Mutational series of a nanobody against a YlbF family regulator

The target was a YlbF family regulator from a Bacillota bacterium, or possibly one domain of it. The site was mostly helical and combined hydrophobic side chains with glutamines and a stretch rich in acidic residues.

Target sequence: MIKEKAAELAAAIKESEEYKGLQSARARVKLDPNASDLLDRLQLLQEKIIGLQQQGQAITQEVVEELRTLEGQMQLNLTLRHMVESQQKFEDLMDGVNQILAETLN

Starting nanobody (VHH, 115 residues): QLQLVESGGGLVQAGGSMRLSCAASRNIPFWRVGWHRQAPGKQRELVAKIYLGFPYYADSVKGRFTISRDNTKNTVYLQMNSLKVEDTAVYYCAAAEVSDSPPYWGQGTQVTVSS

In silico complex, binder last:
Amino acid sequence: MIKEKAAELAAAIKESEEYKGLQSARARVKLDPNASDLLDRLQLLQEKIIGLQQQGQAITQEVVEELRTLEGQMQLNLTLRHMVESQQKFEDLMDGVNQILAETLN
Amino acid sequence: QLQLVESGGGLVQAGGSMRLSCAASRNIPFWRVGWHRQAPGKQRELVAKIYLGFPYYADSVKGRFTISRDNTKNTVYLQMNSLKVEDTAVYYCAAAEVSDSPPYWGQGTQVTVSS
Repeated sequence: MIKEKAAELAAAIKESEEYKGLQSARARVKLDPNASDLLDRLQLLQEKIIGLQQQGQAITQEVVEELRTLEGQMQLNLTLRHMVESQQKFEDLMDGVNQILAETLN
Repeated sequence: QLQLVESGGGLVQAGGSMRLSCAASRNIPFWRVGWHRQAPGKQRELVAKIYLGFPYYADSVKGRFTISRDNTKNTVYLQMNSLKVEDTAVYYCAAAEVSDSPPYWGQGTQVTVSS
């Protein structure tokens, strides 16, 4: 019953401190107008870069400078710092799960 | 398809410094890019990651190593200071577009720290 075990694993992940912490951190971003504005600007920049990549084009110097400026502003925002840290903790959890599967199936 | 090429490894004295580079074959500014290392007889371990300019470090290297990214060169760097014999390992660059997908890996570069 592989699919049932996968559903049980997903439920356990959703109950983890890492998952709950990430969801809480994302909720805090929605309540911080400065953090929310930075993420909106990031989304627009991501769409621009994805478009260039789909056309097989390198990003321009203007786009690189815009990314550098935005990254600097994001690093100064404590709400976004907390969110990115929470995301890293969740990624570490998922890396651990994936490593167990890889070692066991080897 | 993404290719990652590490460079900068070699032999260094304990207490010394070394900079590793990881060149990507295309633009990946929103990917999670980082360094892992594997010492003989040990499992591969995370050393550092960078995502949107936010670095993350393993406890064993905090304060000694610095990860950075230059999007104009599609290159991620690992500056390693105050090197210890325990830092001896093959260092691998890894990049993933999303956190739960298998990463792309480079071929690795040897770092050897002698006493």

All structures were computed, so every contact and binding effect is a prediction rather than a measurement. Numbering is sequential along each chain, not by an antibody scheme. All mutations were in the binder, and each candidate was made from and compared with the best design so far, called the reference.

1. Tyr56Phe/Ser99Asn. Tyr56 (CDR2) lay against target Gln88 and hydrogen-bonded to Asp92; Ser99 (CDR3) touched target Glu91. This form was predicted to grip the target about as tightly, leaving the reference unchanged. Phe56 lost the hydrogen bond but added contact with target Val84, perhaps in compensation, while Asn99 still touched Glu91.

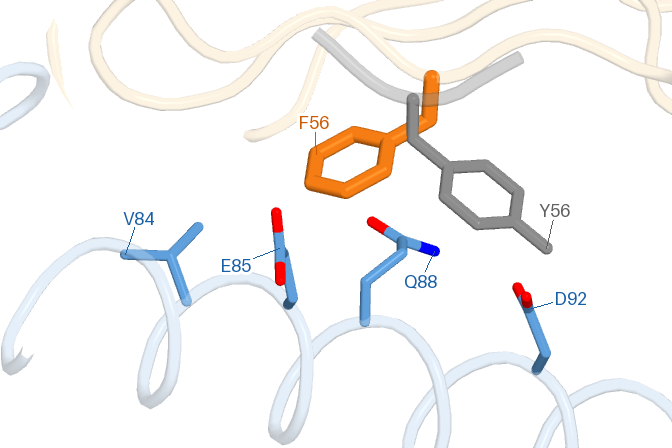
Tyr56Phe, with the old side chain in gray, the new in orange, and target Val84, Glu85, Gln88 and Asp92 in blue. These views use one predicted model apiece and draw its polar contacts as dashes; only those that persist from model to model count as bonds in the text.

2. Asn27Ala/Phe54Trp. Asn27 (CDR1) made a backbone hydrogen bond to target Gln53 and touched Ile59; Phe54 (CDR2) covered target Met74, Gln75, Arg81 and Val84. Computed affinity came out about even, and the reference stood. Ala27 only grazed the target, a loss that Trp54 may have offset by also reaching target Leu80.

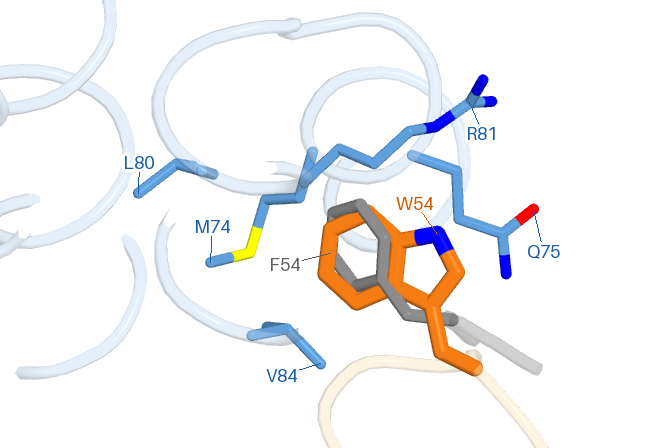
Phe54Trp with target Met74, Gln75, Leu80, Arg81 and Val84.

3. Pro29Ile/Tyr51Trp. Pro29 (CDR1) rested on target Ile49; Tyr51 (CDR2) had no stable contact. With these mutations, modelled binding appeared enhanced, and the candidate became the reference. Ile29 met target Leu67, and Trp51 reached target Leu42 and Val84, although binder Phe30 lost some packing. Either mutation may have helped by burying hydrophobic surface.

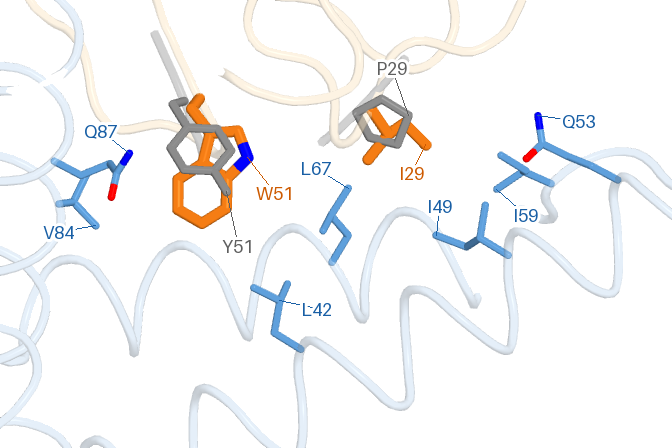
Pro29Ile/Tyr51Trp with target Leu42, Ile49, Leu67 and Val84.

4. Phe30His/Phe54Trp. Phe30 (CDR1) touched target Leu42, Gln46 and Ile49; Phe54 covered the patch around target Met74 and made a backbone hydrogen bond to Gln88. Predicted binding strength seemed lower than for the reference. His30 kept only Gln46, and Trp54 lacked the backbone bond. Since candidate 2 tolerated Trp54, polar histidine on a largely hydrophobic surface was the likelier cause.

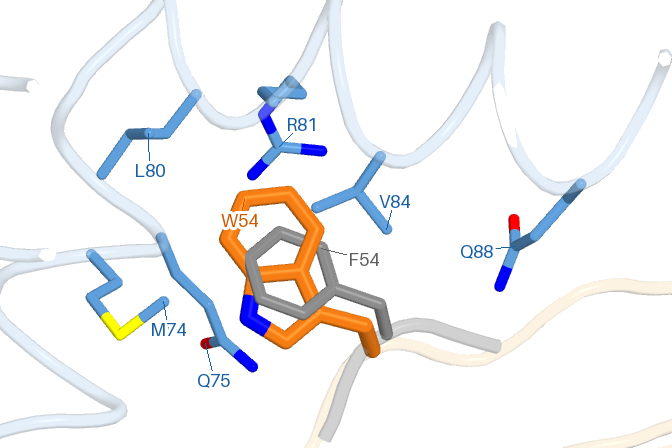
Phe54Trp with target Met74, Gln75, Arg81, Val84 and Gln88.

5. Phe30Ile/Val98Thr. Phe30 touched target Leu42, Gln46 and Ile49; Val98 (CDR3) had no lasting contact. The calculations suggested better binding, and both mutations were carried forward. Ile30 contacted target Gln46, Ile49 and Leu67, while Thr98 remained unengaged. Binder Asn27 and Gly53 gained backbone hydrogen bonds to target Gln53 and Glu71, respectively, so the loops may have seated better.

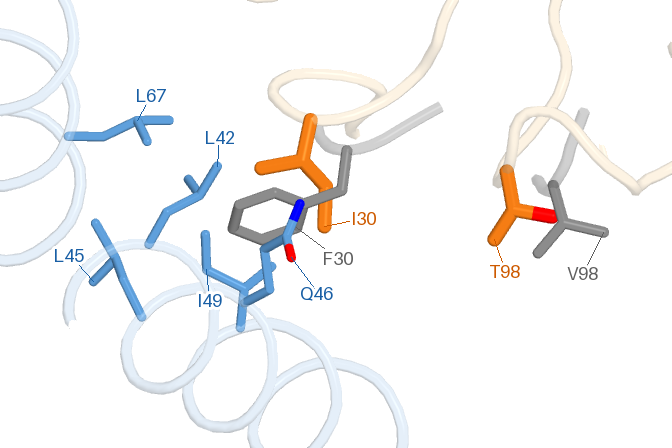
Phe30Ile/Val98Thr with target Leu42, Gln46, Ile49 and Leu67.

6. Lys49Arg/Gly53Ser. In CDR2, Lys49 contacted target Gln88 and formed a salt bridge with Glu91; Gly53 made backbone hydrogen bonds to target Glu71 and Gln75. This form was predicted to grip more tightly and became the reference. Arg49 bridged target Glu91 and Asp95, plausibly because its broad guanidinium group could span them. Ser53 added a side-chain hydrogen bond to Gln75, which may also have contributed.

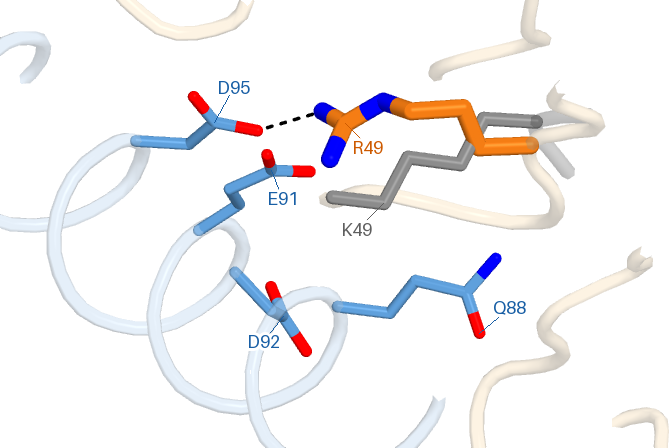
Lys49Arg with target Gln88, Glu91, Asp92 and Asp95.

7. Arg49Glu/Trp51Tyr. Arg49 paired with target Glu91 and Asp95; Trp51 lay against target Leu42, Met74 and Val84. Computed affinity came out far behind the reference. The binder could not be placed reliably, so new contacts were unknown. Charge repulsion and a smaller aromatic ring were both plausible causes.

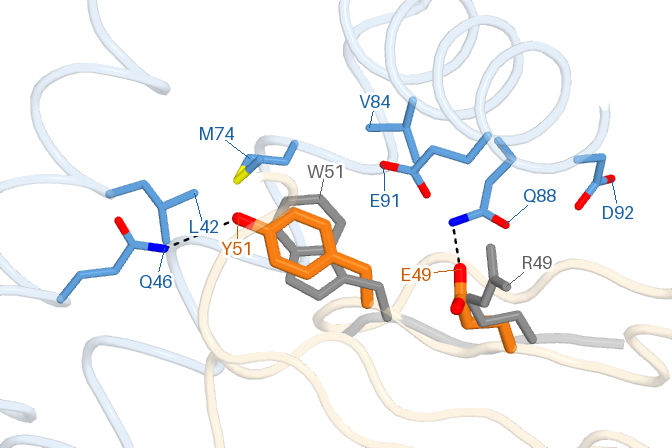
Arg49Glu/Trp51Tyr with target Leu42, Met74, Val84, Glu91 and Asp92.

8. Arg49Gly/Ser53His. Arg49 bridged target Glu91 and Asp95; Ser53 hydrogen-bonded to target Glu71 and Gln75. With these mutations, modelled binding appeared greatly diminished. His53 still bonded to Glu71 and Gln75, but Gly49 made no stable contact, making the missing salt bridges a likely cause.

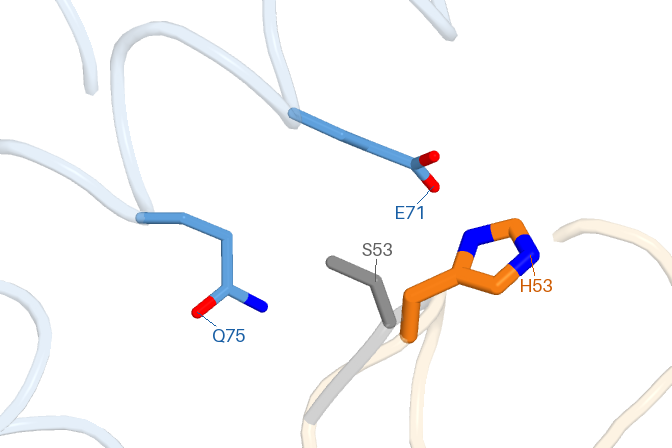
Ser53His with target Glu71 and Gln75.

9. Ile30Phe/Arg49Lys. In the current reference, Ile30 touched target Ile49 and Ile50, and Arg49 paired with target Glu91 and Asp95. Predicted binding strength seemed lower. Phe30 exchanged Ile50 for target Gln46, Lys49 exchanged Asp95 for target Gln88, and binder Ile29 left target Val64 and Leu67. Disturbed CDR1 packing and reduced charge pairing may both have mattered.

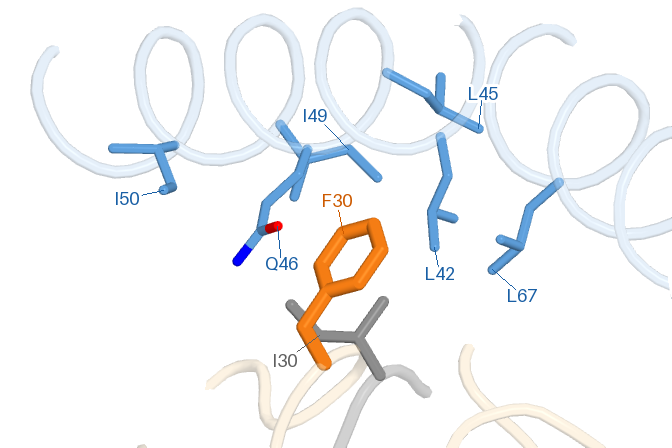
Ile30Phe with target Gln46, Ile49, Ile50 and Leu67.

10. Ile30Phe/Ser53Gly. Ile30 sat against target Ile49 and Ile50; Ser53 bonded to target Glu71 and Gln75. The calculations suggested much poorer binding. Phe30 touched target Leu42, Gln46 and Ile49, while Gly53 kept only the backbone bond to Gln75. Neighboring binder residues Asn27 and Ile29 also lost contacts, so the bulky ring may have compounded the loss of the serine hydroxyl.

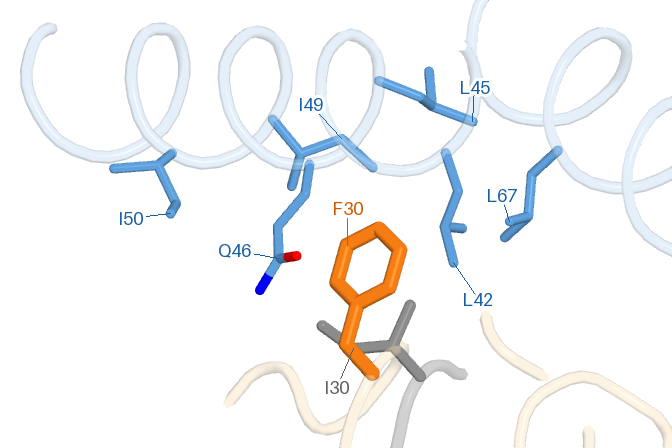
Ile30Phe with target Leu42, Gln46, Ile49 and Ile50.

11. Trp51Met/Glu97Phe. Trp51 covered target Leu42, Met74 and Val84; Glu97 (CDR3) touched target Ile50. This form was predicted to grip far less tightly. Phe97 kept Ile50, but Met51 found no steady partner, suggesting that a slender, flexible chain could not replace the broad indole ring.

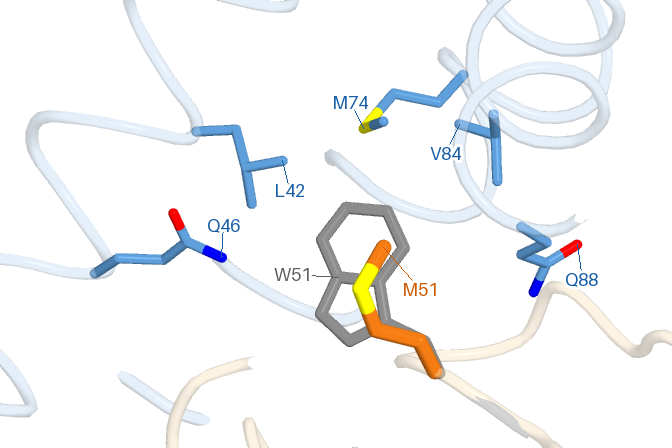
Trp51Met with target Leu42, Met74 and Val84.

12. Trp31Gly/Arg49Lys. Trp31 (CDR1) only brushed target Gln53; Arg49 bridged target Glu91 and Asp95. Computed affinity came out behind the reference. Gly31 made no stable contact, and Lys49 again reached target Gln88 and Glu91 but not Asp95. The lost salt bridge, or a loop loosened by glycine, could have been responsible.

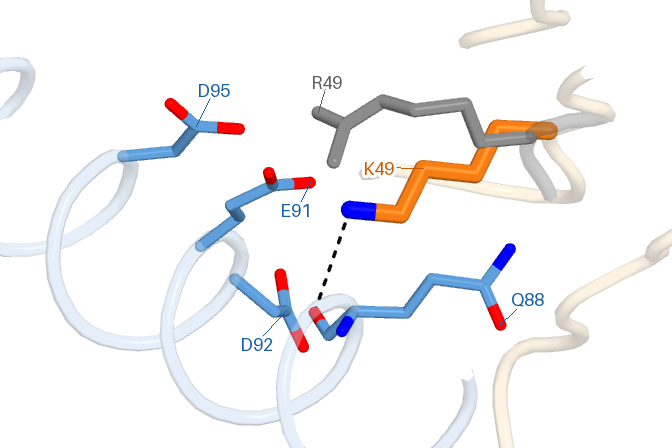
Arg49Lys with target Gln88, Glu91, Asp92 and Asp95.

13. Arg32Lys/Phe54Ile. Arg32 (CDR1) formed a salt bridge with target Glu91; Phe54 covered target Met74, Gln75 and Val84, with a backbone bond to Gln88. With these mutations, modelled binding appeared sharply diminished. Lys32 kept the bridge. Ile54 traded Gln75 and Gln88 for target Arg81, and binder Tyr56 lost its bond to target Asp92, suggesting that the ring had helped position CDR2.

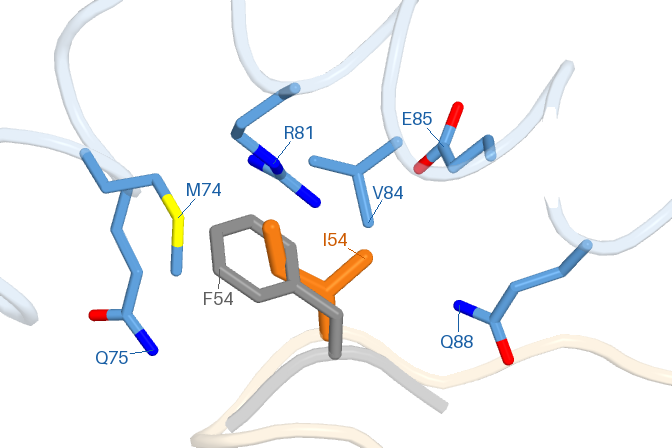
Phe54Ile with target Met74, Gln75, Arg81, Val84 and Gln88.

14. Ile30Phe/Phe54His. Ile30 touched target Ile49 and Ile50; Phe54 engaged target Met74, Gln75, Val84 and Gln88. Predicted binding strength seemed far lower than for the reference. Phe30 spread onto target Leu42, Gln46 and Leu67 but left Ile50, and His54 lost Met74 and Gln75. A smaller, polar ring at position 54 probably added to any crowding in CDR1.

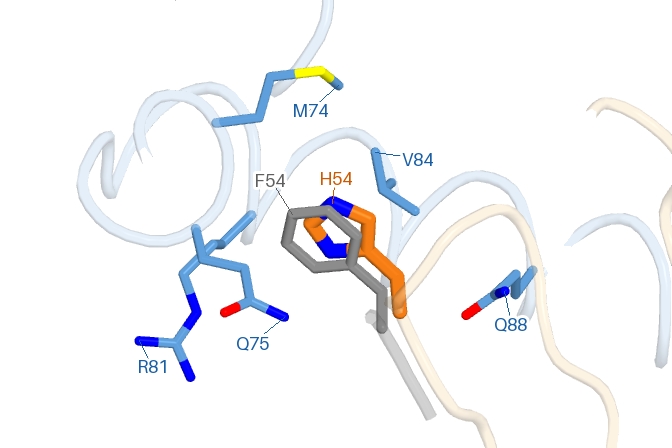
Phe54His with target Met74, Gln75, Val84 and Gln88.

15. Arg32Ser/Phe54Met. Arg32 paired with target Glu91; Phe54 contacted target Met74, Gln75, Val84 and Gln88. The calculations suggested much poorer binding. Ser32 had no lasting contact and Met54 retained only Val84, so lost charge pairing and lost aromatic packing probably combined.

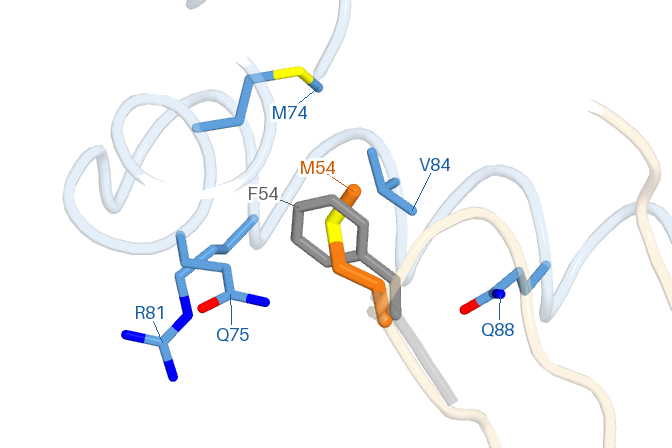
Phe54Met with target Met74, Gln75, Val84 and Gln88.

16. Ile30Leu/Phe54Thr. Ile30 lay against target Ile49 and Ile50; Phe54 occupied the patch around target Met74. This form was predicted to grip far less tightly. The binder shifted, Leu30 touched target Gln46 and Ile49, and Thr54 merely grazed target Gln75 and Val84. Threonine was probably too small to anchor the loop.

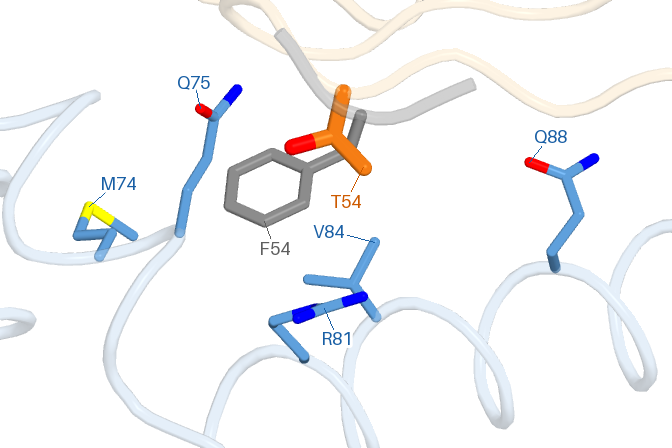
Phe54Thr with target Met74, Gln75, Val84 and Gln88.

17. Leu52His/Tyr56Arg. Leu52 (CDR2) touched target Leu42, Leu67 and Glu71; Tyr56 lay along target Gln88, Lys89 and Asp92, hydrogen-bonding to Asp92. Computed affinity came out far behind the reference. Both kept their packing partners, His52 added hydrogen bonds to target Gln46 and Glu71, and Arg56 formed a salt bridge with Asp92. These contacts did not explain the result, although burying polar histidine among leucines may have been costly.

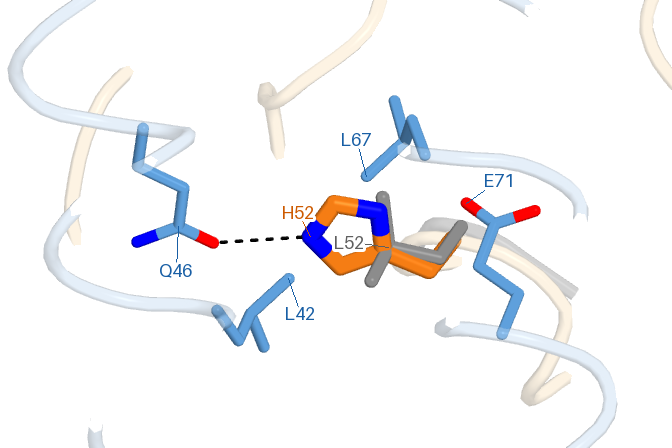
Leu52His with target Leu42, Gln46, Leu67 and Glu71.

Candidate 6 was the best design overall, with a confidently modelled interface and far better predicted binding than the start. It carried Pro29Ile/Phe30Ile/Lys49Arg/Tyr51Trp/Gly53Ser/Val98Thr.

Final sequence: QLQLVESGGGLVQAGGSMRLSCAASRNIIIWRVGWHRQAPGKQRELVARIWLSFPYYADSVKGRFTISRDNTKNTVYLQMNSLKVEDTAVYYCAAAETSDSPPYWGQGTQVTVSS

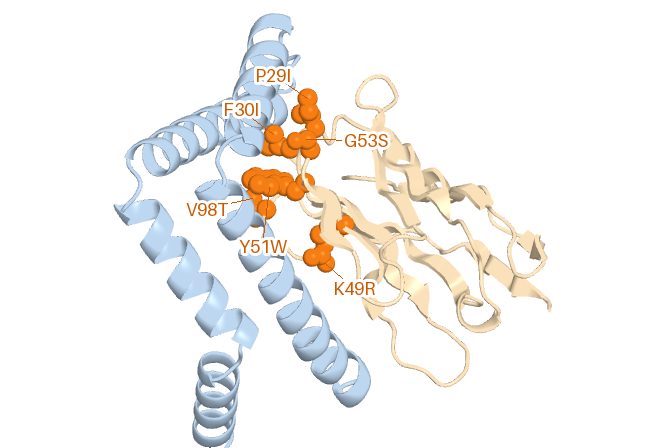
The final complex, with the target in pale blue, the binder in pale orange, and side chains differing from the start as orange spheres.

Because mutations came in pairs, individual preferences remained inferences. The predictions favored an interface built on the binder's CDR2, with large aromatics at positions 51 and 54 over target Leu42, Met74 and Val84, and leucine at 52 against target Leu42 and Leu67. In CDR1, they favored isoleucines at 29 and 30, facing target Val64, Leu67, Ile49 and Ile50. Among polar contacts, they favored arginine at 49 spanning target Glu91 and Asp95, arginine at 32 beside Glu91, and serine at 53 bonding to target Gln75.

Candidates predicted to bind less well had an acidic or shorter residue at binder position 49, a smaller side chain at 51 or 54, a ring at 30, or histidine on the hydrophobic surface. Added hydrogen bonds and salt bridges alone did not ensure better predicted binding.